Engineer: The target is the phage gp6-like head-tail connector protein from an uncultured archaeon: MATIFNTPQDVERAIAVIEWSRQYMEMNQAHISKIEYVQASLLLLRRAAGTTADLPEDRAQLVASTLKNCIKFHDLNSAEPIDPAWVSSLPALQGVRADWF

The starting nanobody, numbered sequentially along its chain, is: QVQLQESGGGLVAAGGSLRLSCAASGNLFHVVFHGWYRQAPGKERELVASINRRDITNYADSVKGRFTISRDNAKNTVYLAMASLKPEDTAVYYCAALTLPSPRAPASERKPYLYWGQGTQVTVSS

The two are predicted to dock like this:
Amino acid sequence: MATIFNTPQDVERAIAVIEWSRQYMEMNQAHISKIEYVQASLLLLRRAAGTTADLPEDRAQLVASTLKNCIKFHDLNSAEPIDPAWVSSLPALQGVRADWF
Amino acid sequence: QVQLQESGGGLVAAGGSLRLSCAASGNLFHVVFHGWYRQAPGKERELVASINRRDITNYADSVKGRFTISRDNAKNTVYLAMASLKPEDTAVYYCAALTLPSPRAPASERKPYLYWGQGTQVTVSS
Repeated sequence: MATIFNTPQDVERAIAVIEWSRQYMEMNQAHISKIEYVQASLLLLRRAAGTTADLPEDRAQLVASTLKNCIKFHDLNSAEPIDPAWVSSLPALQGVRADWF
Repeated sequence: QVQLQESGGGLVAAGGSLRLSCAASGNLFHVVFHGWYRQAPGKERELVASINRRDITNYADSVKGRFTISRDNAKNTVYLAMASLKPEDTAVYYCAALTLPSPRAPASERKPYLYWGQGTQVTVSS
């Protein structure tokens, strides 16, 4: 099991960021090859809502990779970036590659 | 909150060309992409082309290589250049803008919203 987030609020924020990318992909029919990872990560996090999302290592890797890529995707496509201080505070994102986009 | 006005539709012979324009106004802060959709009689409205804030484009398979979406950020205007037109391209063409609110907004306020223009008729005669 791996600890991904510091607080349950981090889990809720991660859900919102990943959902943002899912809605964009659905409405624009873009990056469909990534939609299954996005959907799987949302399922895992929604089931873990109200917790810090303590997950098996392989699923923690999926969620961390998905989140970091969705942060990058959001920042490339939005007028306002995700708070860099929040992103820096997440231990699960250290060393994760964000190369989907 | 977002207003869109299309222009440039009309009647054109098969093999011909047409350029549609879409002027956007209002609060464009949360617009993440613009698109062109079309609706032929008896069919559902379908995405034809889209362009995002970084000028990355996407096209329906039926129009790839024939249609080009572009924009002029200084004029808040999006264009659809249509070439090699076929009778099956006959439809009402709608300009659209997708707004996608910040992930920091409350969950009840994070719904995507698709704004539409009034549409412009394109008719391709055989």

Analyst: All structures and effects here are computed predictions, not laboratory measurements.

Engineer: What does V32I in CDR1 do?

Analyst: The predicted effect is negative. Like valine, isoleucine rests against the target's Trp20 and Tyr24, but the binder's Leu114 loses the target's Met27. The extra carbon finds no new partner and may nudge the fit.

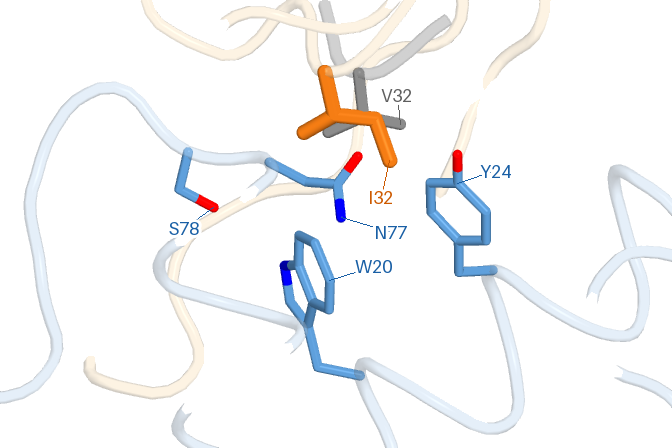
V32I beside the target's Trp20 and Tyr24, with the old side chain gray, the new one orange and target residues blue. In every panel, a dashed line is a polar contact in that particular model; some don't hold up in repeat predictions, and the text doesn't count them.

Engineer: And L98F/L100F in CDR3?

Analyst: Together they have a negative predicted effect. Phe98 adds the target's Gln23 to its Met27 contact, while Phe100 loses the target's Tyr24. The backbone hydrogen bond to the target's Trp20 shifts from binder position 101 to 100, suggesting the rings rearrange the loop.

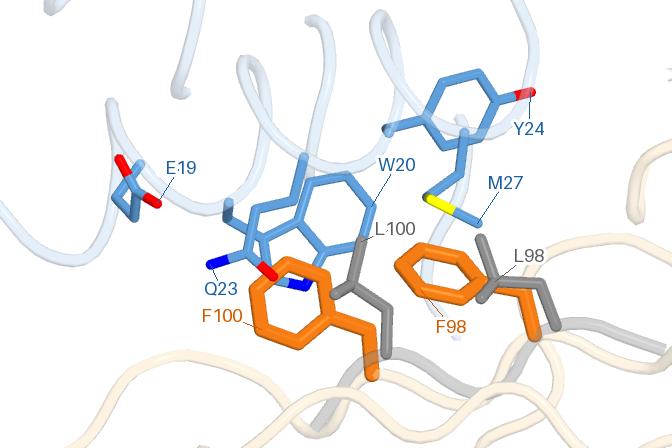
L98F/L100F with the target's Trp20, Gln23, Tyr24 and Met27.

Engineer: What about T99D, also in CDR3?

Analyst: Its predicted effect is positive, making this mutant the current lead. Neither threonine nor aspartate touches the target steadily. The binder's framework Tyr37 gains a hydrogen bond to the backbone of the target's Met27, so the benefit may be indirect, perhaps through loop shape.

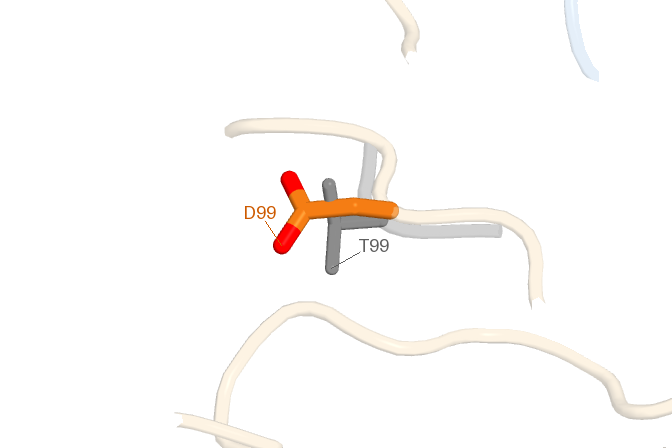
T99D, with no target residue near enough to draw.

Engineer: How does R54Y/N58S in CDR2 compare with that?

Analyst: The predicted effect is positive, and both changes join the lead. Arg54 touched the target's Leu76; tyrosine lies along Leu76, Asn77 and Ser78 and hydrogen-bonds to the Ser78 backbone. The binder's Asn52 gains a bond to that Leu76's backbone, while position 58 stays marginal. This mutant alone cannot say which change matters.

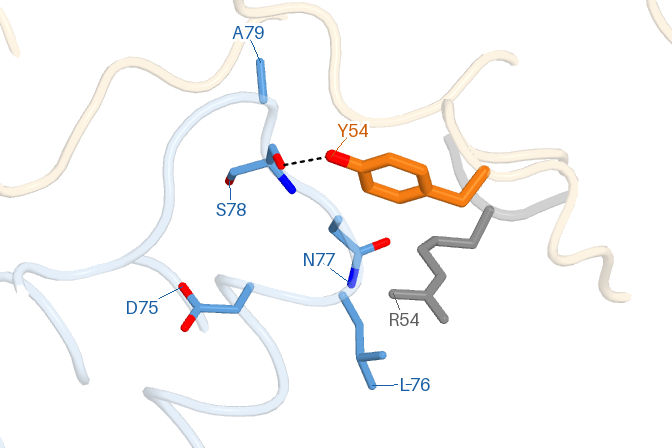
R54Y beside the target's Leu76, Asn77 and Ser78.

Engineer: What if arginine returns, with Y54R?

Analyst: The predicted effect is neutral, so Tyr54 stays. Arginine covers less surface but hydrogen-bonds to the target's backbone at Asp75 and Ser78. Either side chain seems to serve, which suggests N58S contributed to the previous gain, although its contacts don't show how.

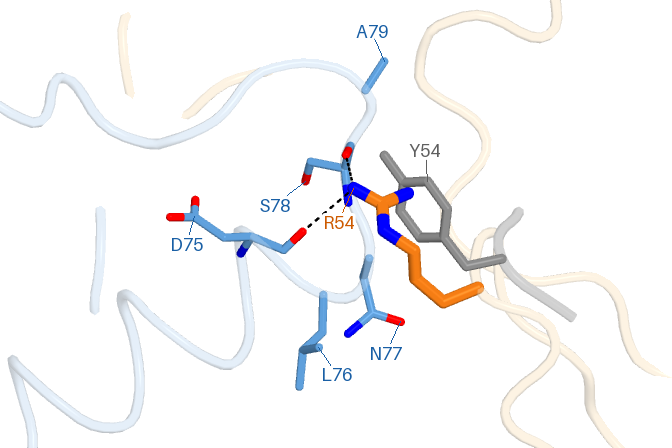
Y54R along the target's Asp75 to Ala79.

Engineer: How does S50G/L100V fare, in CDR2 and CDR3?

Analyst: It has a strongly negative predicted effect, and no reliable arrangement of the complex emerges. In the lead, Ser50 hydrogen-bonds to the target's Asn28, and Leu100 nestles against its Trp20, Gln23 and Tyr24. Glycine lacks the hydroxyl and valine has less reach; either could be responsible.

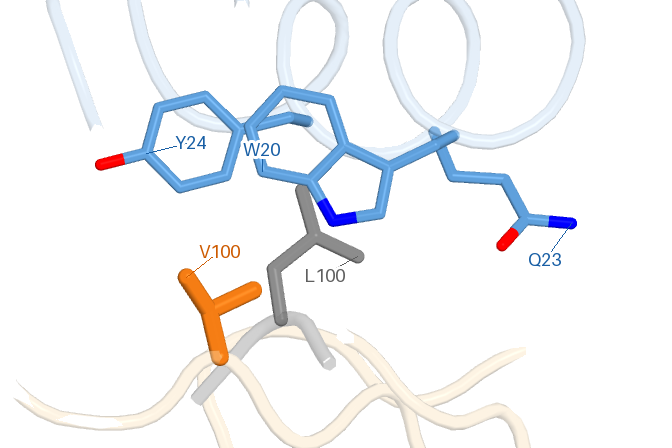
L100V with the target's Trp20, Gln23 and Tyr24.

Engineer: What happens with V32T/R53L, in CDR1 and CDR2?

Analyst: The predicted effect is strongly negative. Thr32 keeps the target's Trp20 but loses Tyr24, and Leu53 keeps its Ser78 and Ala79 but loses Asn77. The binder's Phe29, Tyr37 and Leu47 also shed contacts. A hydroxyl may suit the aromatic patch poorly, though the shorter residue at 53 could matter as much.

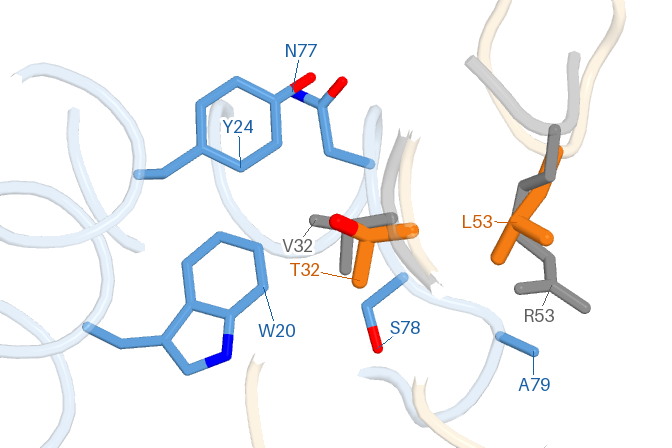
V32T/R53L near the target's Trp20, Tyr24 and Asn77 to Ala79.

Engineer: And S50A/L98M?

Analyst: That pair's predicted effect is negative and large. Met98 touches the target's Tyr24 and Met27, just as leucine does in the lead. Ala50 only grazes the target's Asn28 and cannot replace serine's hydrogen bond. That loss is the likelier cause, but the changes aren't separated.

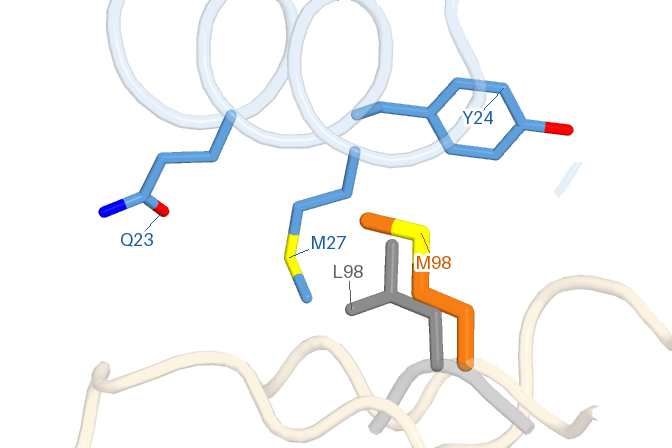
L98M beside the target's Gln23, Tyr24 and Met27.

Engineer: What comes of V32P/P112A, in CDR1 and CDR3?

Analyst: A large negative effect is predicted. Both positions keep their partners, with Pro32 adding the target's Asn77 and Ala112 its Met27. Yet the binder's Ser50 and Leu47 lose the target's Asn28. Proline restricts the backbone, so adding one and removing another may reshape the loops.

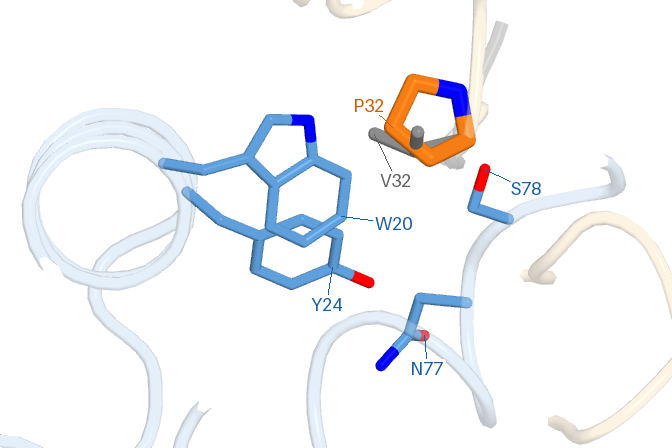
V32P with the target's Trp20, Tyr24 and Asn77.

Engineer: What about F29L/F33L?

Analyst: Here the predicted effect is strongly negative. Phe29, in CDR1, lay against the target's Ala79 and Glu80, whereas leucine makes no lasting contact. Leu33 still meets the target's Tyr24, Met27 and Asn28, but offers less surface than a ring. Either loss of bulk could contribute.

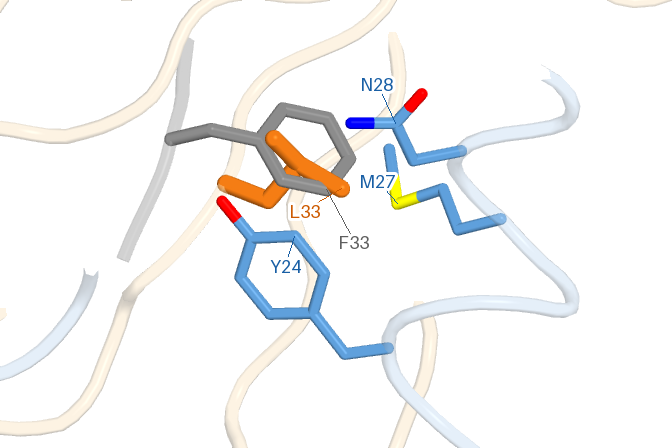
F33L against the target's Tyr24, Met27 and Asn28.

Engineer: How about L100K/P101K in CDR3?

Analyst: The predicted effect is sharply negative, with no dependable placement on the target. Leu100 sat against the target's aromatic rings, and Pro101's backbone hydrogen-bonded to its Trp20. Lysines probably bring charge to a largely nonpolar patch while loosening the loop.

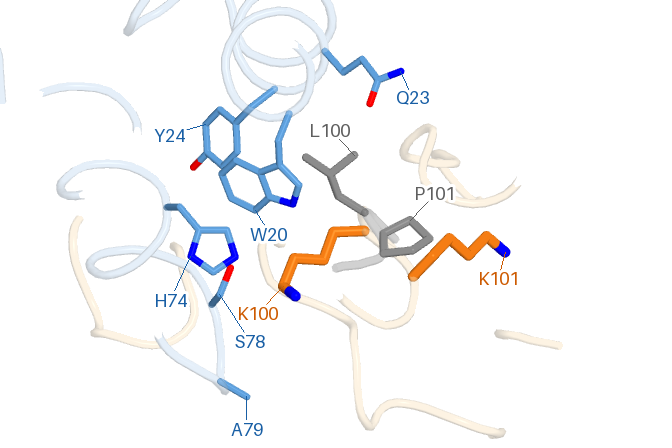
L100K/P101K laid onto the lead's pose, near the target's Trp20, Gln23 and Tyr24.

Engineer: What does L98F/R110T do in that loop?

Analyst: Its predicted effect is positive, and the lead takes both changes. Phe98 keeps the target's Met27 and trades Tyr24 for Gln23. Position 110 only brushes the target before and after, but the binder's Ala107 now meets the target's Ala16 and Glu19. Neither change is isolated, though Phe98 is evidently acceptable in this setting, with Leu100 retained.

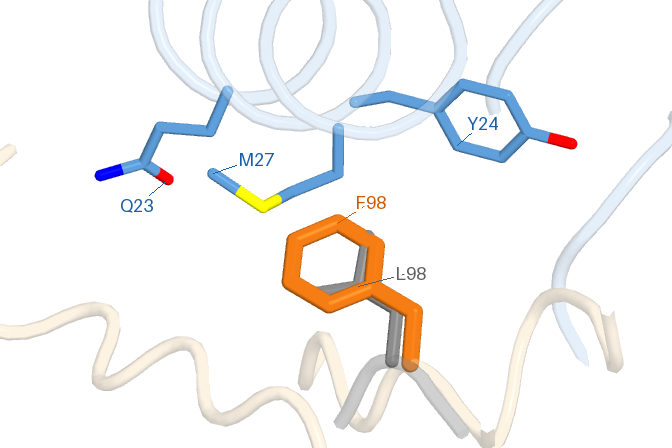
L98F with the target's Gln23, Tyr24 and Met27.

Engineer: And P112L on that lead?

Analyst: By itself it has a strongly negative predicted effect, leaving the binding pose uncertain. Pro112 rested against the target's Gln23. Leucine is also nonpolar, so proline's compactness or its restraint on CDR3 may be what counts.

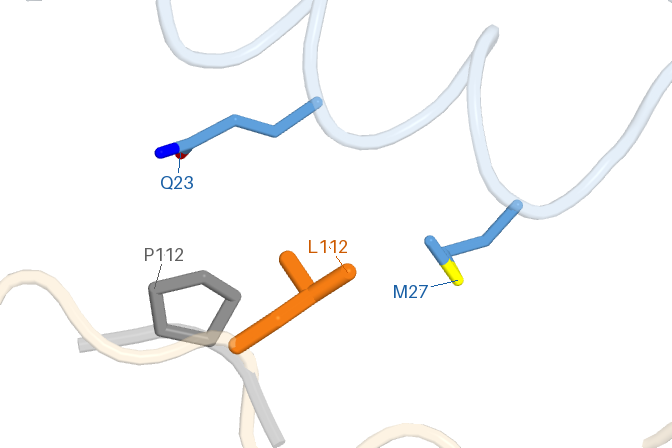
P112L laid onto the lead's pose, beside the target's Gln23 and Met27.

Engineer: What about A105V in CDR3?

Analyst: The predicted effect is neutral, and Ala105 remains. Alanine touches the target's Glu12, and valine reaches Arg13 too. Extra nonpolar bulk probably earns little against these charged residues.

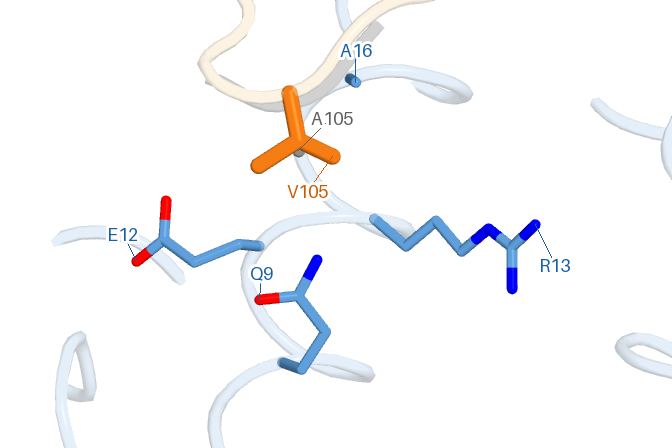
A105V near the target's Glu12 and Arg13.

Engineer: How does N52H in CDR2 turn out?

Analyst: Strongly negative is the predicted effect. Asn52 hydrogen-bonded to the target's Asn77 and Leu76 backbone; histidine bonds to its Tyr24 and Asn28 instead. The binder's Val32, Tyr37 and Leu47 also lose contacts. The ring seems to disrupt a network that the smaller amide fits.

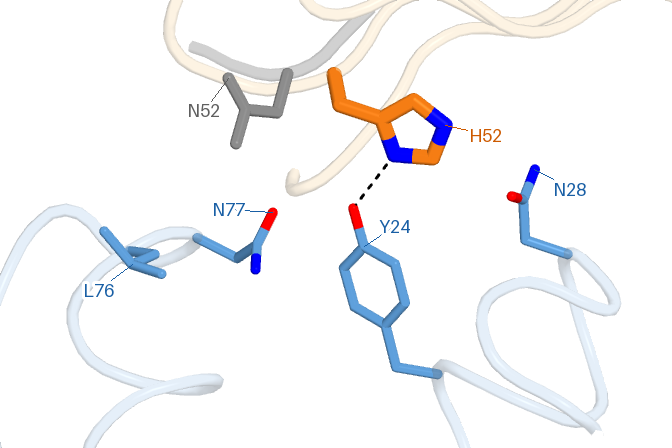
N52H among the target's Tyr24, Asn28, Leu76 and Asn77.

Engineer: And S50A/R53G, in the same loop?

Analyst: Their predicted effect is heavily negative. Ala50 again forfeits the hydrogen bond to the target's Asn28, and Gly53 gives up arginine's contacts with its Asn77, Ser78 and Ala79. The binder's Asn52 also loses its bond to the target's Leu76. CDR2 appears weakened on both sides, so the blame cannot be divided.

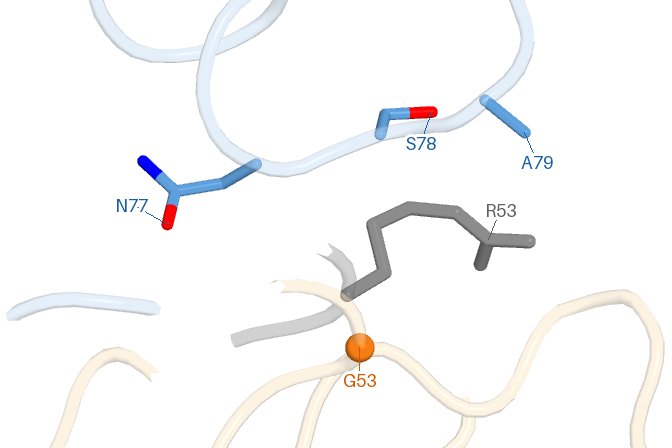
R53G beside the target's Asn77, Ser78 and Ala79.

Engineer: What follows from L100M/T110Y?

Analyst: The predicted effect is negative by a wide margin. Tyr110 presses against the target's Trp20 and Gln23, which threonine only skimmed, while the binder's Met100 and Phe98 lose that Gln23. Tyrosine may crowd them out, or flexible methionine may fit less well than leucine.

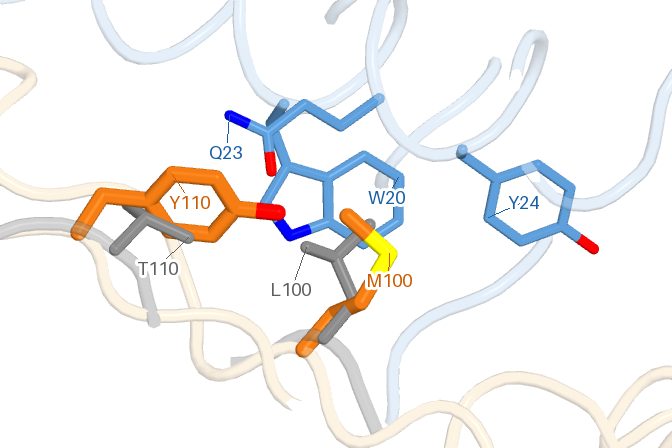
L100M/T110Y with the target's Trp20, Gln23 and Tyr24.

Engineer: Which design is best overall?

Analyst: The one carrying R54Y/N58S/L98F/T99D/R110T, with a confidently modelled interface and a large predicted improvement over the start: QVQLQESGGGLVAAGGSLRLSCAASGNLFHVVFHGWYRQAPGKERELVASINRYDITSYADSVKGRFTISRDNAKNTVYLAMASLKPEDTAVYYCAAFDLPSPRAPASETKPYLYWGQGTQVTVSS

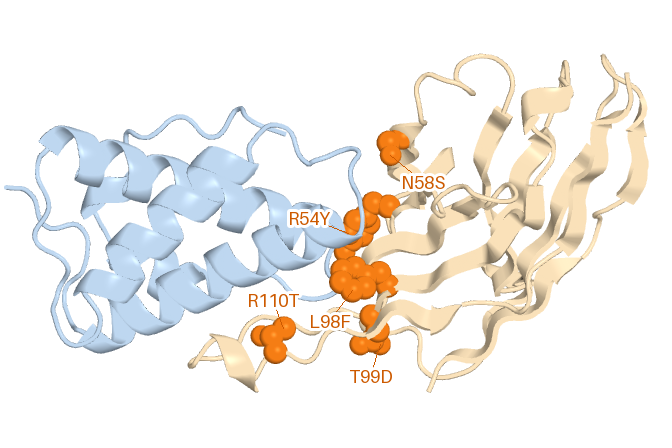
The final complex, with the target pale blue, the binder pale orange and side chains that differ from the start as orange spheres.

Engineer: So what does this target want from a binder?

Analyst: The predictions favor nonpolar side chains of the right size over the target's helical Trp20, Gln23, Tyr24 and Met27. The binder supplies Val32, Phe33, Leu100, Pro112 and leucine or phenylalanine at 98. Its Pro101 backbone bonds to the target's Trp20, and its Pro103 nestles alongside that ring.

Around this patch they favor small hydrogen-bonding residues, with the binder's Ser50 meeting the target's Asn28 and its Asn52 meeting Leu76 and Asn77. The target's stretch from Leu76 to Glu80 takes larger binder side chains: Phe29, Arg53 and either tyrosine or arginine at 54. Improvements also came with the binder's Ser58, Asp99 and Thr110, which have little or no direct contact, so peripheral positions deserve attention.

The predictions disfavor isoleucine at binder position 32, histidine at 52 and leucine at 112. They also warn against replacing the binder's Ser50, Arg53 or Leu100, or shrinking its CDR1 phenylalanines, though that evidence comes only from paired changes.